A histidine sits in a loop on this target, with a leucine on one side and a proline and an arginine on the other, so greasy and charged surfaces lie side by side. The target is an EfeO-type cupredoxin-like domain-containing protein, and the binder is a helical minibinder of 70 residues. Every structure and binding verdict here comes from computation, and none from experiment.

Target sequence: MIQKMLWIALAAIALLAGNALAQNSGTVTIALAARNSAFDRETITVPAGARVIIHFENRDRIPHNVSVYENGRAVKVIYYGRIINGLQDVQYEFTAPAQPGTHFFRCDLHPRGMIGDFVVE

Starting binder: MEKYIKAFEDMYLAISEDMSREEAKKFLKYLSKKAQEYLKEQIAAGSNLTVDDFKQQLLKFHREFLRQNA

Predicted structure:
Amino acid sequence: MIQKMLWIALAAIALLAGNALAQNSGTVTIALAARNSAFDRETITVPAGARVIIHFENRDRIPHNVSVYENGRAVKVIYYGRIINGLQDVQYEFTAPAQPGTHFFRCDLHPRGMIGDFVVE
Amino acid sequence: MEKYIKAFEDMYLAISEDMSREEAKKFLKYLSKKAQEYLKEQIAAGSNLTVDDFKQQLLKFHREFLRQNA
Repeated sequence: MIQKMLWIALAAIALLAGNALAQNSGTVTIALAARNSAFDRETITVPAGARVIIHFENRDRIPHNVSVYENGRAVKVIYYGRIINGLQDVQYEFTAPAQPGTHFFRCDLHPRGMIGDFVVE
Repeated sequence: MEKYIKAFEDMYLAISEDMSREEAKKFLKYLSKKAQEYLKEQIAAGSNLTVDDFKQQLLKFHREFLRQNA
């Protein structure tokens, strides 16, 4: 009787710990929106090596995307986000760089005005 | 063909929003020529070009245009 109760308690603790670790340790979810050809934040910050989910909401009637590059020259790509039409949303998913650093994100259609920092720490 | 024309119009209008009127006119002329040539090549090759592939190619032409006018 006592042994069965201890086993049940240990299993419950393991479930809570596993669930908490899964929610807090490897995955970060970022909300990002576009309106008037501007993003609603200038900086995205994620842990190194994290599984990144960007929930991108396009509040404009024109197409936008989000792509992540090594820096502002936009030569070396970290992630290309697919183009979505106006008034749609998408979830982009990728693995963040393993090393800390300051990177760059933009809308590829509006490289002059729809930009920001993608910070890995 | 109609889906590619729609995609072209949507992408041109979106991209050109951050251009001056003069730059947008030059870009339209450039993009129209490059897109027409590309579509002719894809049809001749028997490619299964999706609308998304076409949009990605228009972004490549956009980058080329900006590089030439830097």

That histidine is the target's His110. Each design below is built on the running best and compared with it, and the starting binder holds that place at first. Swapped residues always belong to the binder, and the residues they touch belong to the target.

Q: Ala14, in helix 1, rests against target Ile62 and Pro63 and makes a backbone hydrogen bond to His110. Leu59, in helix 3, lies against Ile83, Asp108 and Leu109. Can you say whether Ala14Gln + Leu59Lys raises binding?

A: It doesn't; predicted binding falls sharply. The binder sits differently, and neither new residue keeps a steady contact. Long polar side chains probably suit this largely greasy patch poorly.

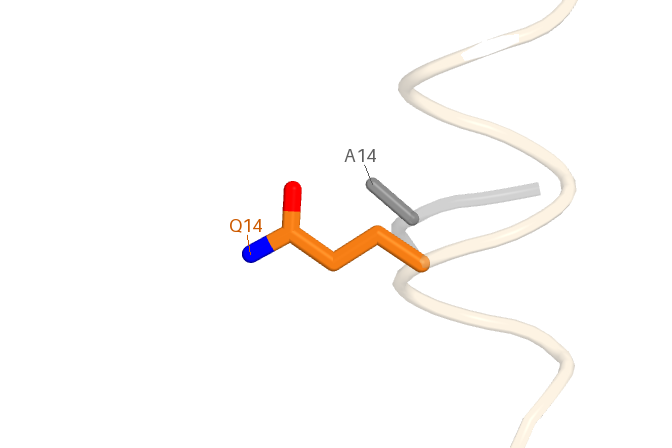
Ala14Gln with the old binder overlaid on the new pose, old side chain gray and new orange; target residues, blue in these close-ups, are too distant to appear. In every panel, a dashed line is a polar contact in that particular model; the text follows the consensus of the predictions, so the two can differ.

Q: Asp10 grazes target Pro63, and Glu23, in helix 2, forms a salt bridge with Arg112. Would Asp10Gly + Glu23Lys hurt how this binder sticks?

A: Yes, it's predicted to hurt badly, and no reliable pose emerges. Lysine would face a like charge, while glycine may loosen the helix.

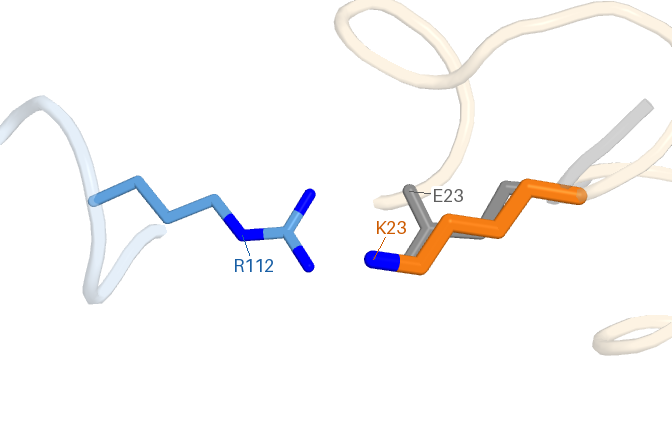
Glu23Lys on the earlier pose, with target Arg112.

Q: Asp10 brushes target Pro63, while Asp18 lightly touches His110, Pro111 and Arg112. Would Asp10Tyr + Asp18Asn make the binder worse or better?

A: Much worse, by prediction, with its placement uncertain. Such light contacts explain little, though losing a negative charge near Arg112 may contribute.

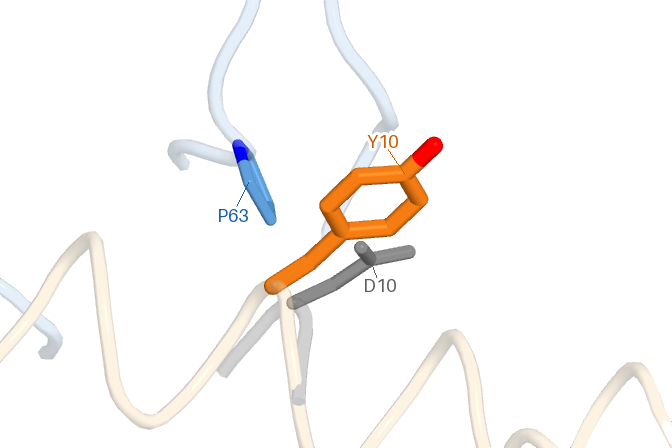
Asp10Tyr on the earlier pose, with target Pro63.

Q: Met11 leans on target Ile83 and Leu109, Ile15 on Leu109, and the binder's His62 on Pro111. Does Met11Trp + Ile15Val + His62Arg raise binding?

A: It doesn't; computed binding drops steeply, with no dependable pose. Tryptophan may crowd the patch, valine may fall short of it, and arginine adds charge near the target's own arginines.

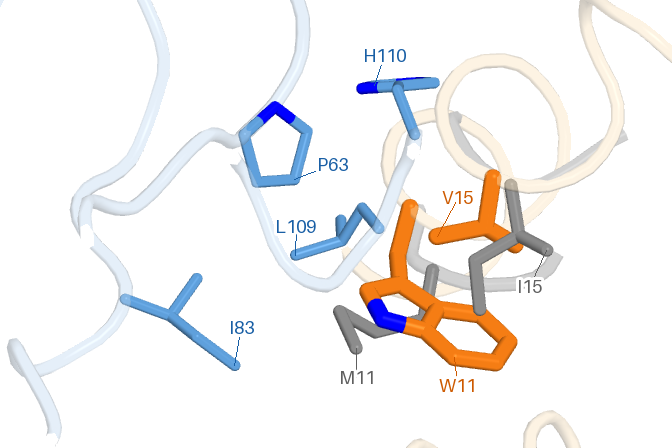
Met11Trp and Ile15Val on the earlier pose, with target Pro63, Ile83, Leu109 and His110.

Q: Ala14 meets target Ile62, Pro63 and His110, and Leu59 covers Ile83, Asp108 and Leu109. Would Ala14Val + Leu59Ala hurt?

A: Yes, a large loss is predicted. Val14 still meets Ile62 and Pro63 but lacks the bond to His110, and Ala59 reaches only Ile83. Binder Met11 loses Ile83, and Glu17 loses its hydrogen bond to Ser37. Target Arg82 gains salt bridges from binder Asp52 and Asp53 and contact with Gln56, which apparently cannot make up for the thinner central packing.

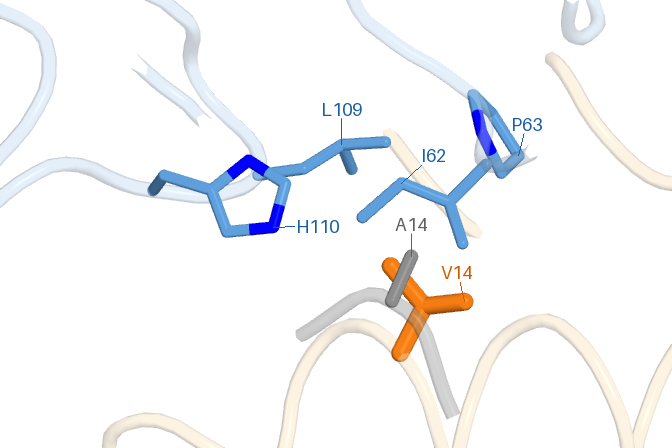
Ala14Val with target Ile62, Pro63, Leu109 and His110.

Q: Ala14 is tucked against target Ile62 and Pro63, and Lys55 skims Ile83 and Asn85. Would Ala14Met + Lys55Gln leave the binder worse or better?

A: Far worse, in the model, which cannot place it with confidence. Methionine may need more room than alanine's niche offers.

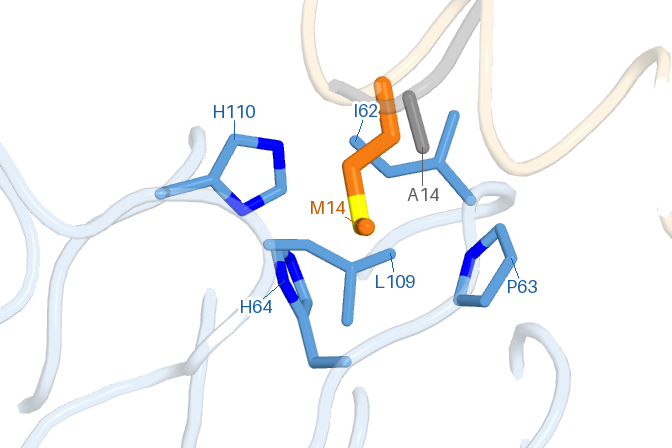
Ala14Met on the earlier pose, with target Ile62, Pro63, His64, Leu109 and His110.

Q: Met11 covers target Ile83 and Leu109, Glu17 hydrogen-bonds to Ser37, and Lys55 grazes Ile83 and Asn85. Can you say whether Met11Gly + Glu17Ser + Lys55Arg raises binding?

A: It doesn't; predicted binding is much lower, and the pose is unresolved. Glycine removes a greasy side chain altogether, and serine may be too short to reach Ser37.

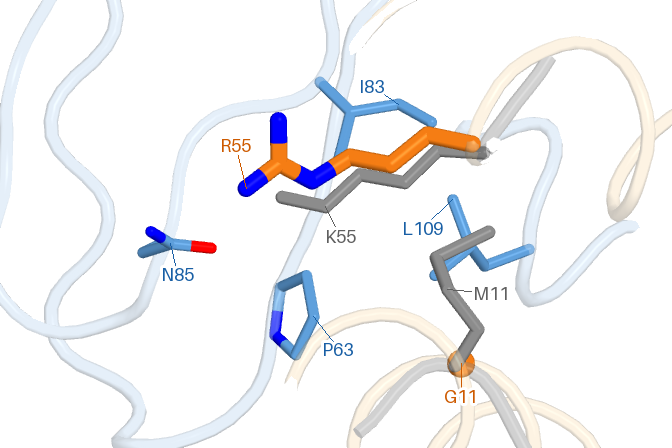
Met11Gly and Lys55Arg on the earlier pose, with target Pro63, Ile83, Asn85 and Leu109.

Q: Ala14 sits against target Ile62 and Pro63, and its neighbor Ile15 against Leu109. Would Ala14Met + Ile15Val hurt?

A: Yes, it's expected to hurt a great deal, and no trustworthy complex forms. Enlarging one residue while trimming the next may spoil the fit of helix 1, although neither swap is tested alone.

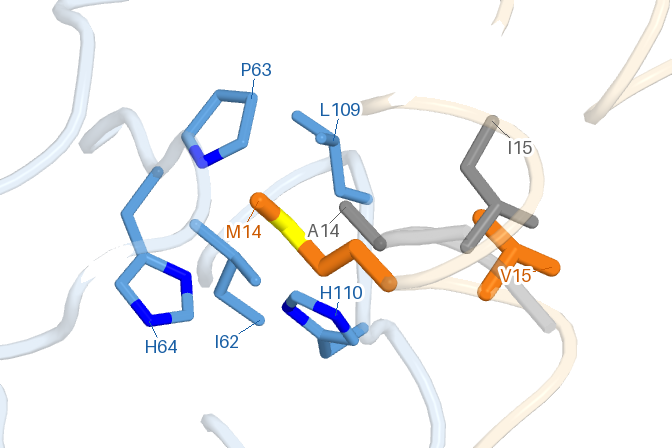
Ala14Met and Ile15Val on the earlier pose, with target Ile62, Pro63, His64, Leu109 and His110.

Q: Asp18 brushes target His110, Pro111 and Arg112, and Leu66 brushes Pro111 and Arg112. Would Asp18Glu + Leu66Glu make the binder worse or better?

A: Better, by prediction. Glu18 lies against His110 and Arg112, hydrogen-bonds through its backbone to Arg112, and bonds to the backbone of Arg112 and Gly113. Glu66 forms a salt bridge with Arg106 and rests on Pro111. Elsewhere, binder Glu17 adds a hydrogen bond to His110, while Gln56 meets Arg82 and bonds to the Ile83 backbone.

Glutamate is one carbon longer than aspartate, which probably brings its acid group within reach of the loop, and the new acid at 66 suits a positive neighborhood. The credit cannot be divided. Both swaps carry forward in the new running best.

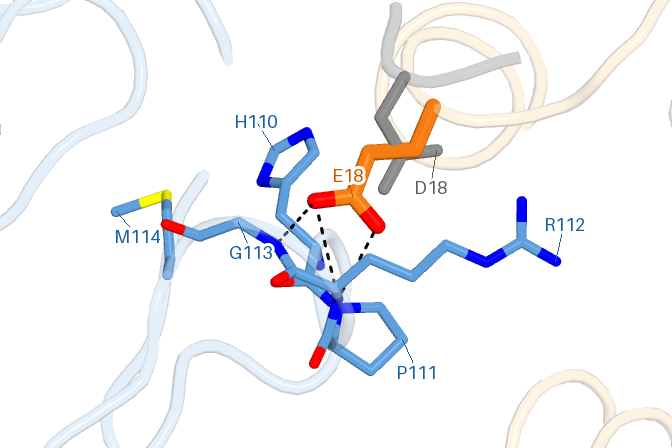
Asp18Glu with target His110, Pro111, Arg112, Gly113 and Met114.

Q: Glu17 bonds to target Ser37 and His110, Glu18 holds the loop from His110 to Gly113, and Glu23 pairs with Arg112. Does Glu17Arg + Glu18Asp + Glu23Asn raise binding?

A: It doesn't; modelled binding falls a long way, with no convincing pose. Removing two acids, shortening another and adding a positive charge probably undoes the match to this loop.

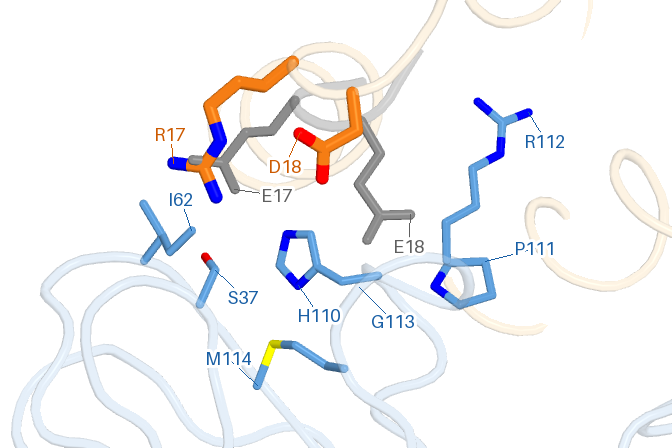
Glu18Asp and Glu17Arg on the earlier pose, with target Ser37, His110, Arg112 and their neighbors.

Q: Ala14 touches target Ile62, Pro63 and His110, and the binder's His62 now hydrogen-bonds to the Asp108 backbone. Would Ala14Ser + His62Tyr hurt?

A: Yes, severely, according to a prediction that leaves the pose in doubt. The larger tyrosine may be unable to reproduce histidine's bond, and serine brings a hydroxyl to a greasy spot.

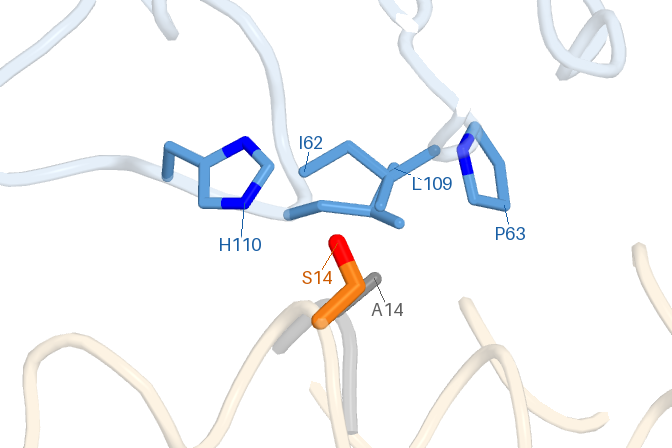
Ala14Ser on the earlier pose, with target Ile62, Pro63, Leu109 and His110.

Q: Met11 and Leu59 both cover target Ile83 and Leu109, Leu59 also meets Asp108, and Glu18 grips the His110 loop. Would Met11Arg + Glu18Ala + Leu59Val be worse or better?

A: Much worse, as computed. The binder takes another pose, in which none of the three holds a lasting contact. A charge and a shorter side chain on the hydrophobic patch are plausible causes, along with the lost glutamate.

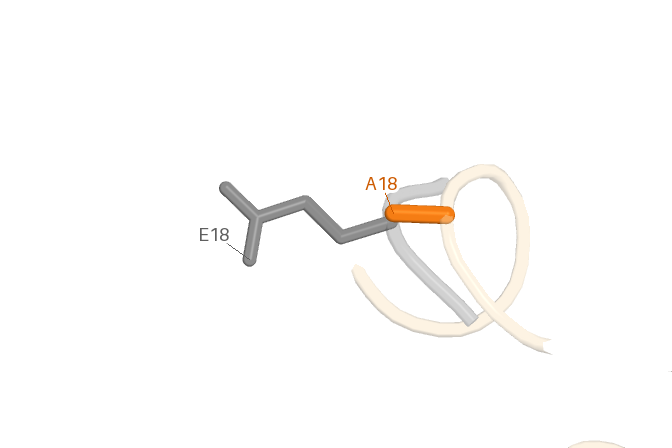
Glu18Ala with the old binder overlaid on the new pose and no target residue near enough to draw.

Q: Glu9 has no steady partner, Asp52 forms a salt bridge with target Arg82, and Gln56 lies against Arg82 and Ile83, bonding to the latter's backbone. Can you say whether Glu9Lys + Asp52Asn + Gln56Glu raises binding?

A: It does, in the prediction. Lys9 and Asn52 make no lasting contact, while Glu56 keeps the contacts glutamine had. The contacts don't explain the gain, since a salt bridge is lost, though a negative charge at 56 may suit nearby Arg82. All three swaps join the running best.

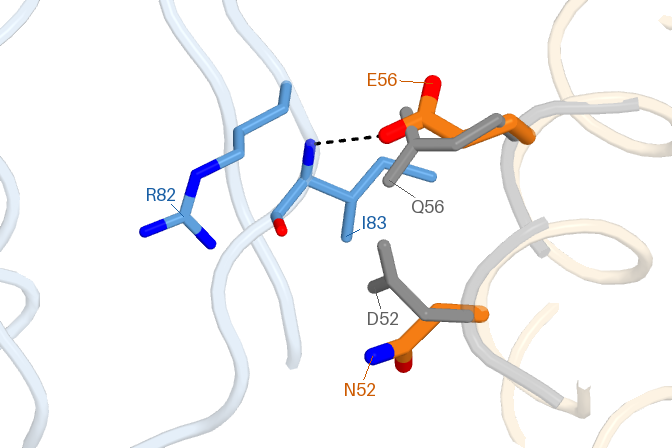
Gln56Glu and Asp52Asn with target Arg82 and Ile83.

Q: Glu23 pairs with target Arg112, Glu56 meets Arg82 and Ile83, and Glu66 pairs with Arg106 beside Pro111. Would Glu23Phe + Glu56Gln + Glu66Leu hurt?

A: Yes, it's predicted to hurt heavily, and no firm pose is found. Each swap removes an acid next to an arginine. The starting binder has Gln56 and Leu66 too, so the cause may be Phe23 or the combined loss of charge.

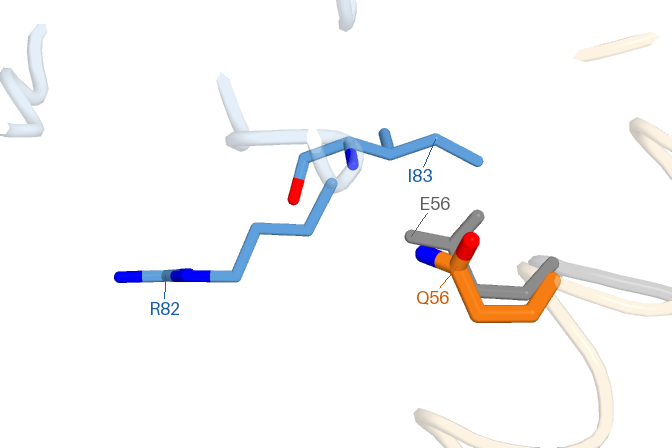
Glu56Gln on the earlier pose, with target Arg82 and Ile83.

Q: Asp10 now has no steady partner, Ala14 meets target Ile62, Pro63 and His110, and Glu18 holds the loop from His110 to Gly113. Would Asp10Phe + Ala14Ser + Glu18Gly make the binder worse or better?

A: Neither; predicted binding is about level, and the running best stays. The pose shifts, with Phe10 settling on Pro63 while Ser14 and Gly18 only graze the loop. Binder Ile15 gains a backbone bond with Leu109 and contact with Pro111, and binder Arg63 meets Tyr69. Met11 loses Ile83, and Glu17 loses both hydrogen bonds.

The new contacts seem to offset the lost ones, perhaps because small residues let the helix reseat. Ser14 is therefore tolerable in some settings, and Glu18 is not indispensable.

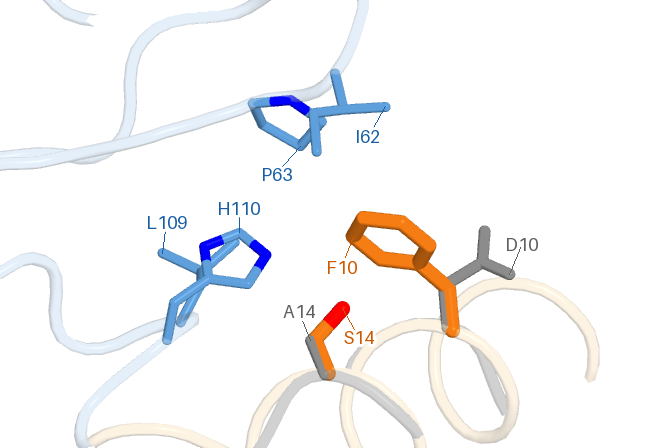
Ala14Ser and Asp10Phe with the old binder overlaid on the new pose, near target Ile62, Pro63, Leu109 and His110.

Q: Ile15 touches target Leu109, Glu18 bonds to Arg112 and Gly113, and Glu66 pairs with Arg106. Does Ile15Val + Glu18Lys + Glu66Arg raise binding?

A: It doesn't; expected binding is far lower, and the binder has no clear placement. Two charge reversals beside target arginines probably bring repulsion.

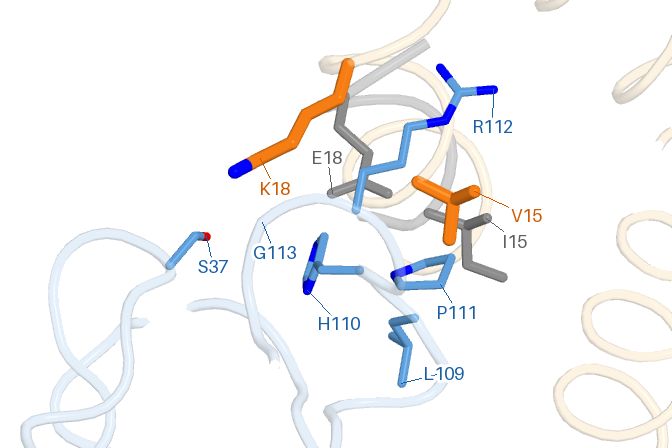
Glu18Lys and Ile15Val on the earlier pose, with target Ser37 and the loop from Leu109 to Gly113.

Q: Ile15 leans on target Leu109, and Glu66 meets Arg106 and Pro111. Would Ile15Val + Glu66Gln hurt?

A: Yes, the predicted loss is large, with no credible pose. Glutamine keeps the shape but cannot form a salt bridge, and valine offers less greasy surface. Every design carrying Val15 has fared poorly, though always alongside other swaps.

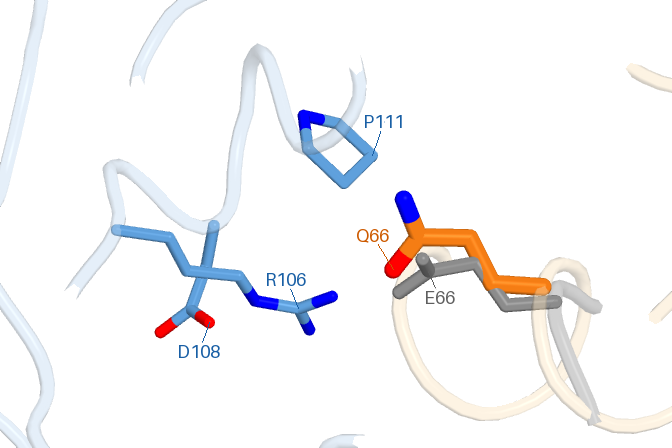
Glu66Gln on the earlier pose, with target Arg106, Asp108 and Pro111.

Q: Glu17 bonds to target Ser37 and His110, Glu18 to Arg112 and Gly113, and Leu59 covers Ile83, Asp108 and Leu109. Would Glu17Asp + Glu18Arg + Leu59Met be worse or better?

A: Far worse, by a prediction that settles on no clear pose. Arginine facing Arg112 is a likely cause, and aspartate may lack glutamate's reach.

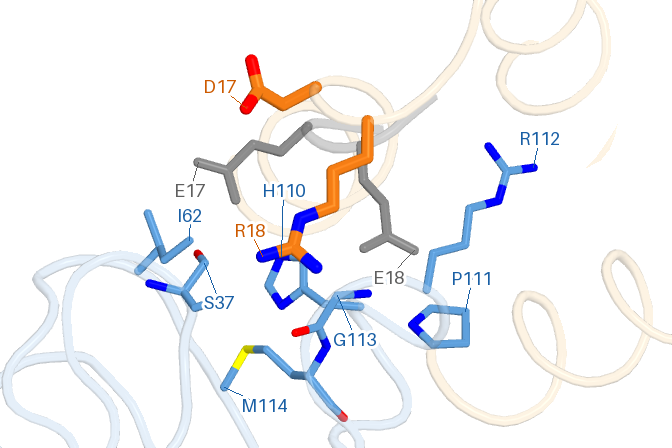
Glu18Arg and Glu17Asp on the earlier pose, with target Ser37, His110, Arg112 and their neighbors.

Q: Glu18 holds the target's His110 loop, Glu56 meets Arg82 and Ile83, and Leu59 covers Ile83, Asp108 and Leu109. Can you say whether Glu18Phe + Glu56Asn + Leu59Ile raises binding?

A: It doesn't; computed binding drops sharply, and the pose is unreliable. Phenylalanine adds bulk without glutamate's hydrogen bonds, asparagine is shorter and uncharged, and isoleucine branches differently from leucine. Any of these could matter.

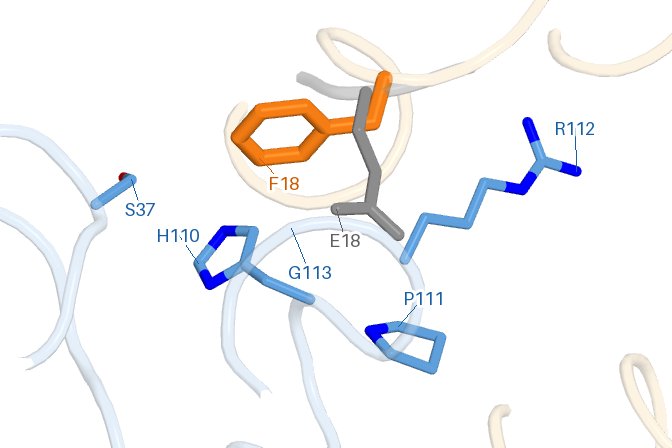
Glu18Phe on the earlier pose, with target Ser37 and the loop from His110 to Gly113.

The best design overall carries Glu9Lys + Asp18Glu + Asp52Asn + Gln56Glu + Leu66Glu. It is predicted to bind far better than the starting binder, with a confidently modelled interface.

Final binder: MEKYIKAFKDMYLAISEEMSREEAKKFLKYLSKKAQEYLKEQIAAGSNLTVNDFKEQLLKFHREFERQNA

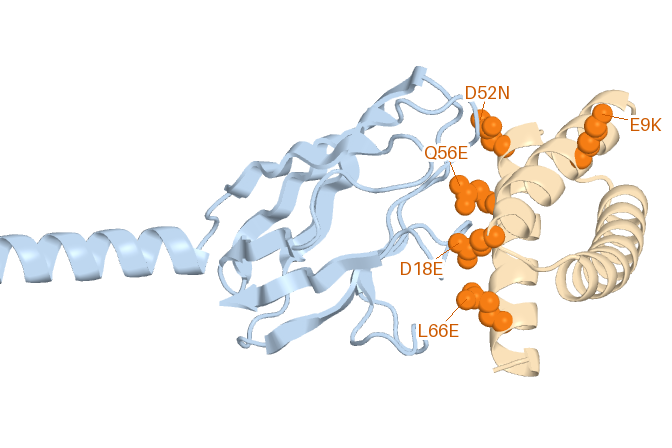
The final complex, with the target pale blue, the binder pale orange and the changed side chains as orange spheres.

Since swaps always come in groups, the lessons for single positions are inferences. The predictions favor a hydrophobic center, with binder Met11, Ile15 and Leu59 covering target Leu109, and Met11 and Leu59 also covering Ile83. Position 14 does best small, with alanine against target Ile62 and Pro63. The binder's His62 fits beside Leu109 and Pro111 and bonds to the Asp108 backbone.

Around that center, the predictions favor glutamates: binder Glu17 for target Ser37 and His110, Glu18 for the backbone of Arg112 and Gly113, Glu23 for Arg112, Glu56 for Arg82 and Ile83, and Glu66 for Arg106. Positive residues have a place where the target offers a partner, as binder Lys55 bonds to Asn85 and binder Arg63 pairs with Asp108 while resting on Tyr80.

The predictions weigh against bulk at binder position 14, against charging or shrinking the hydrophobic residues at 11, 15 and 59, and against positive side chains at 17, 18, 23 or 66, near the target's histidine and arginines.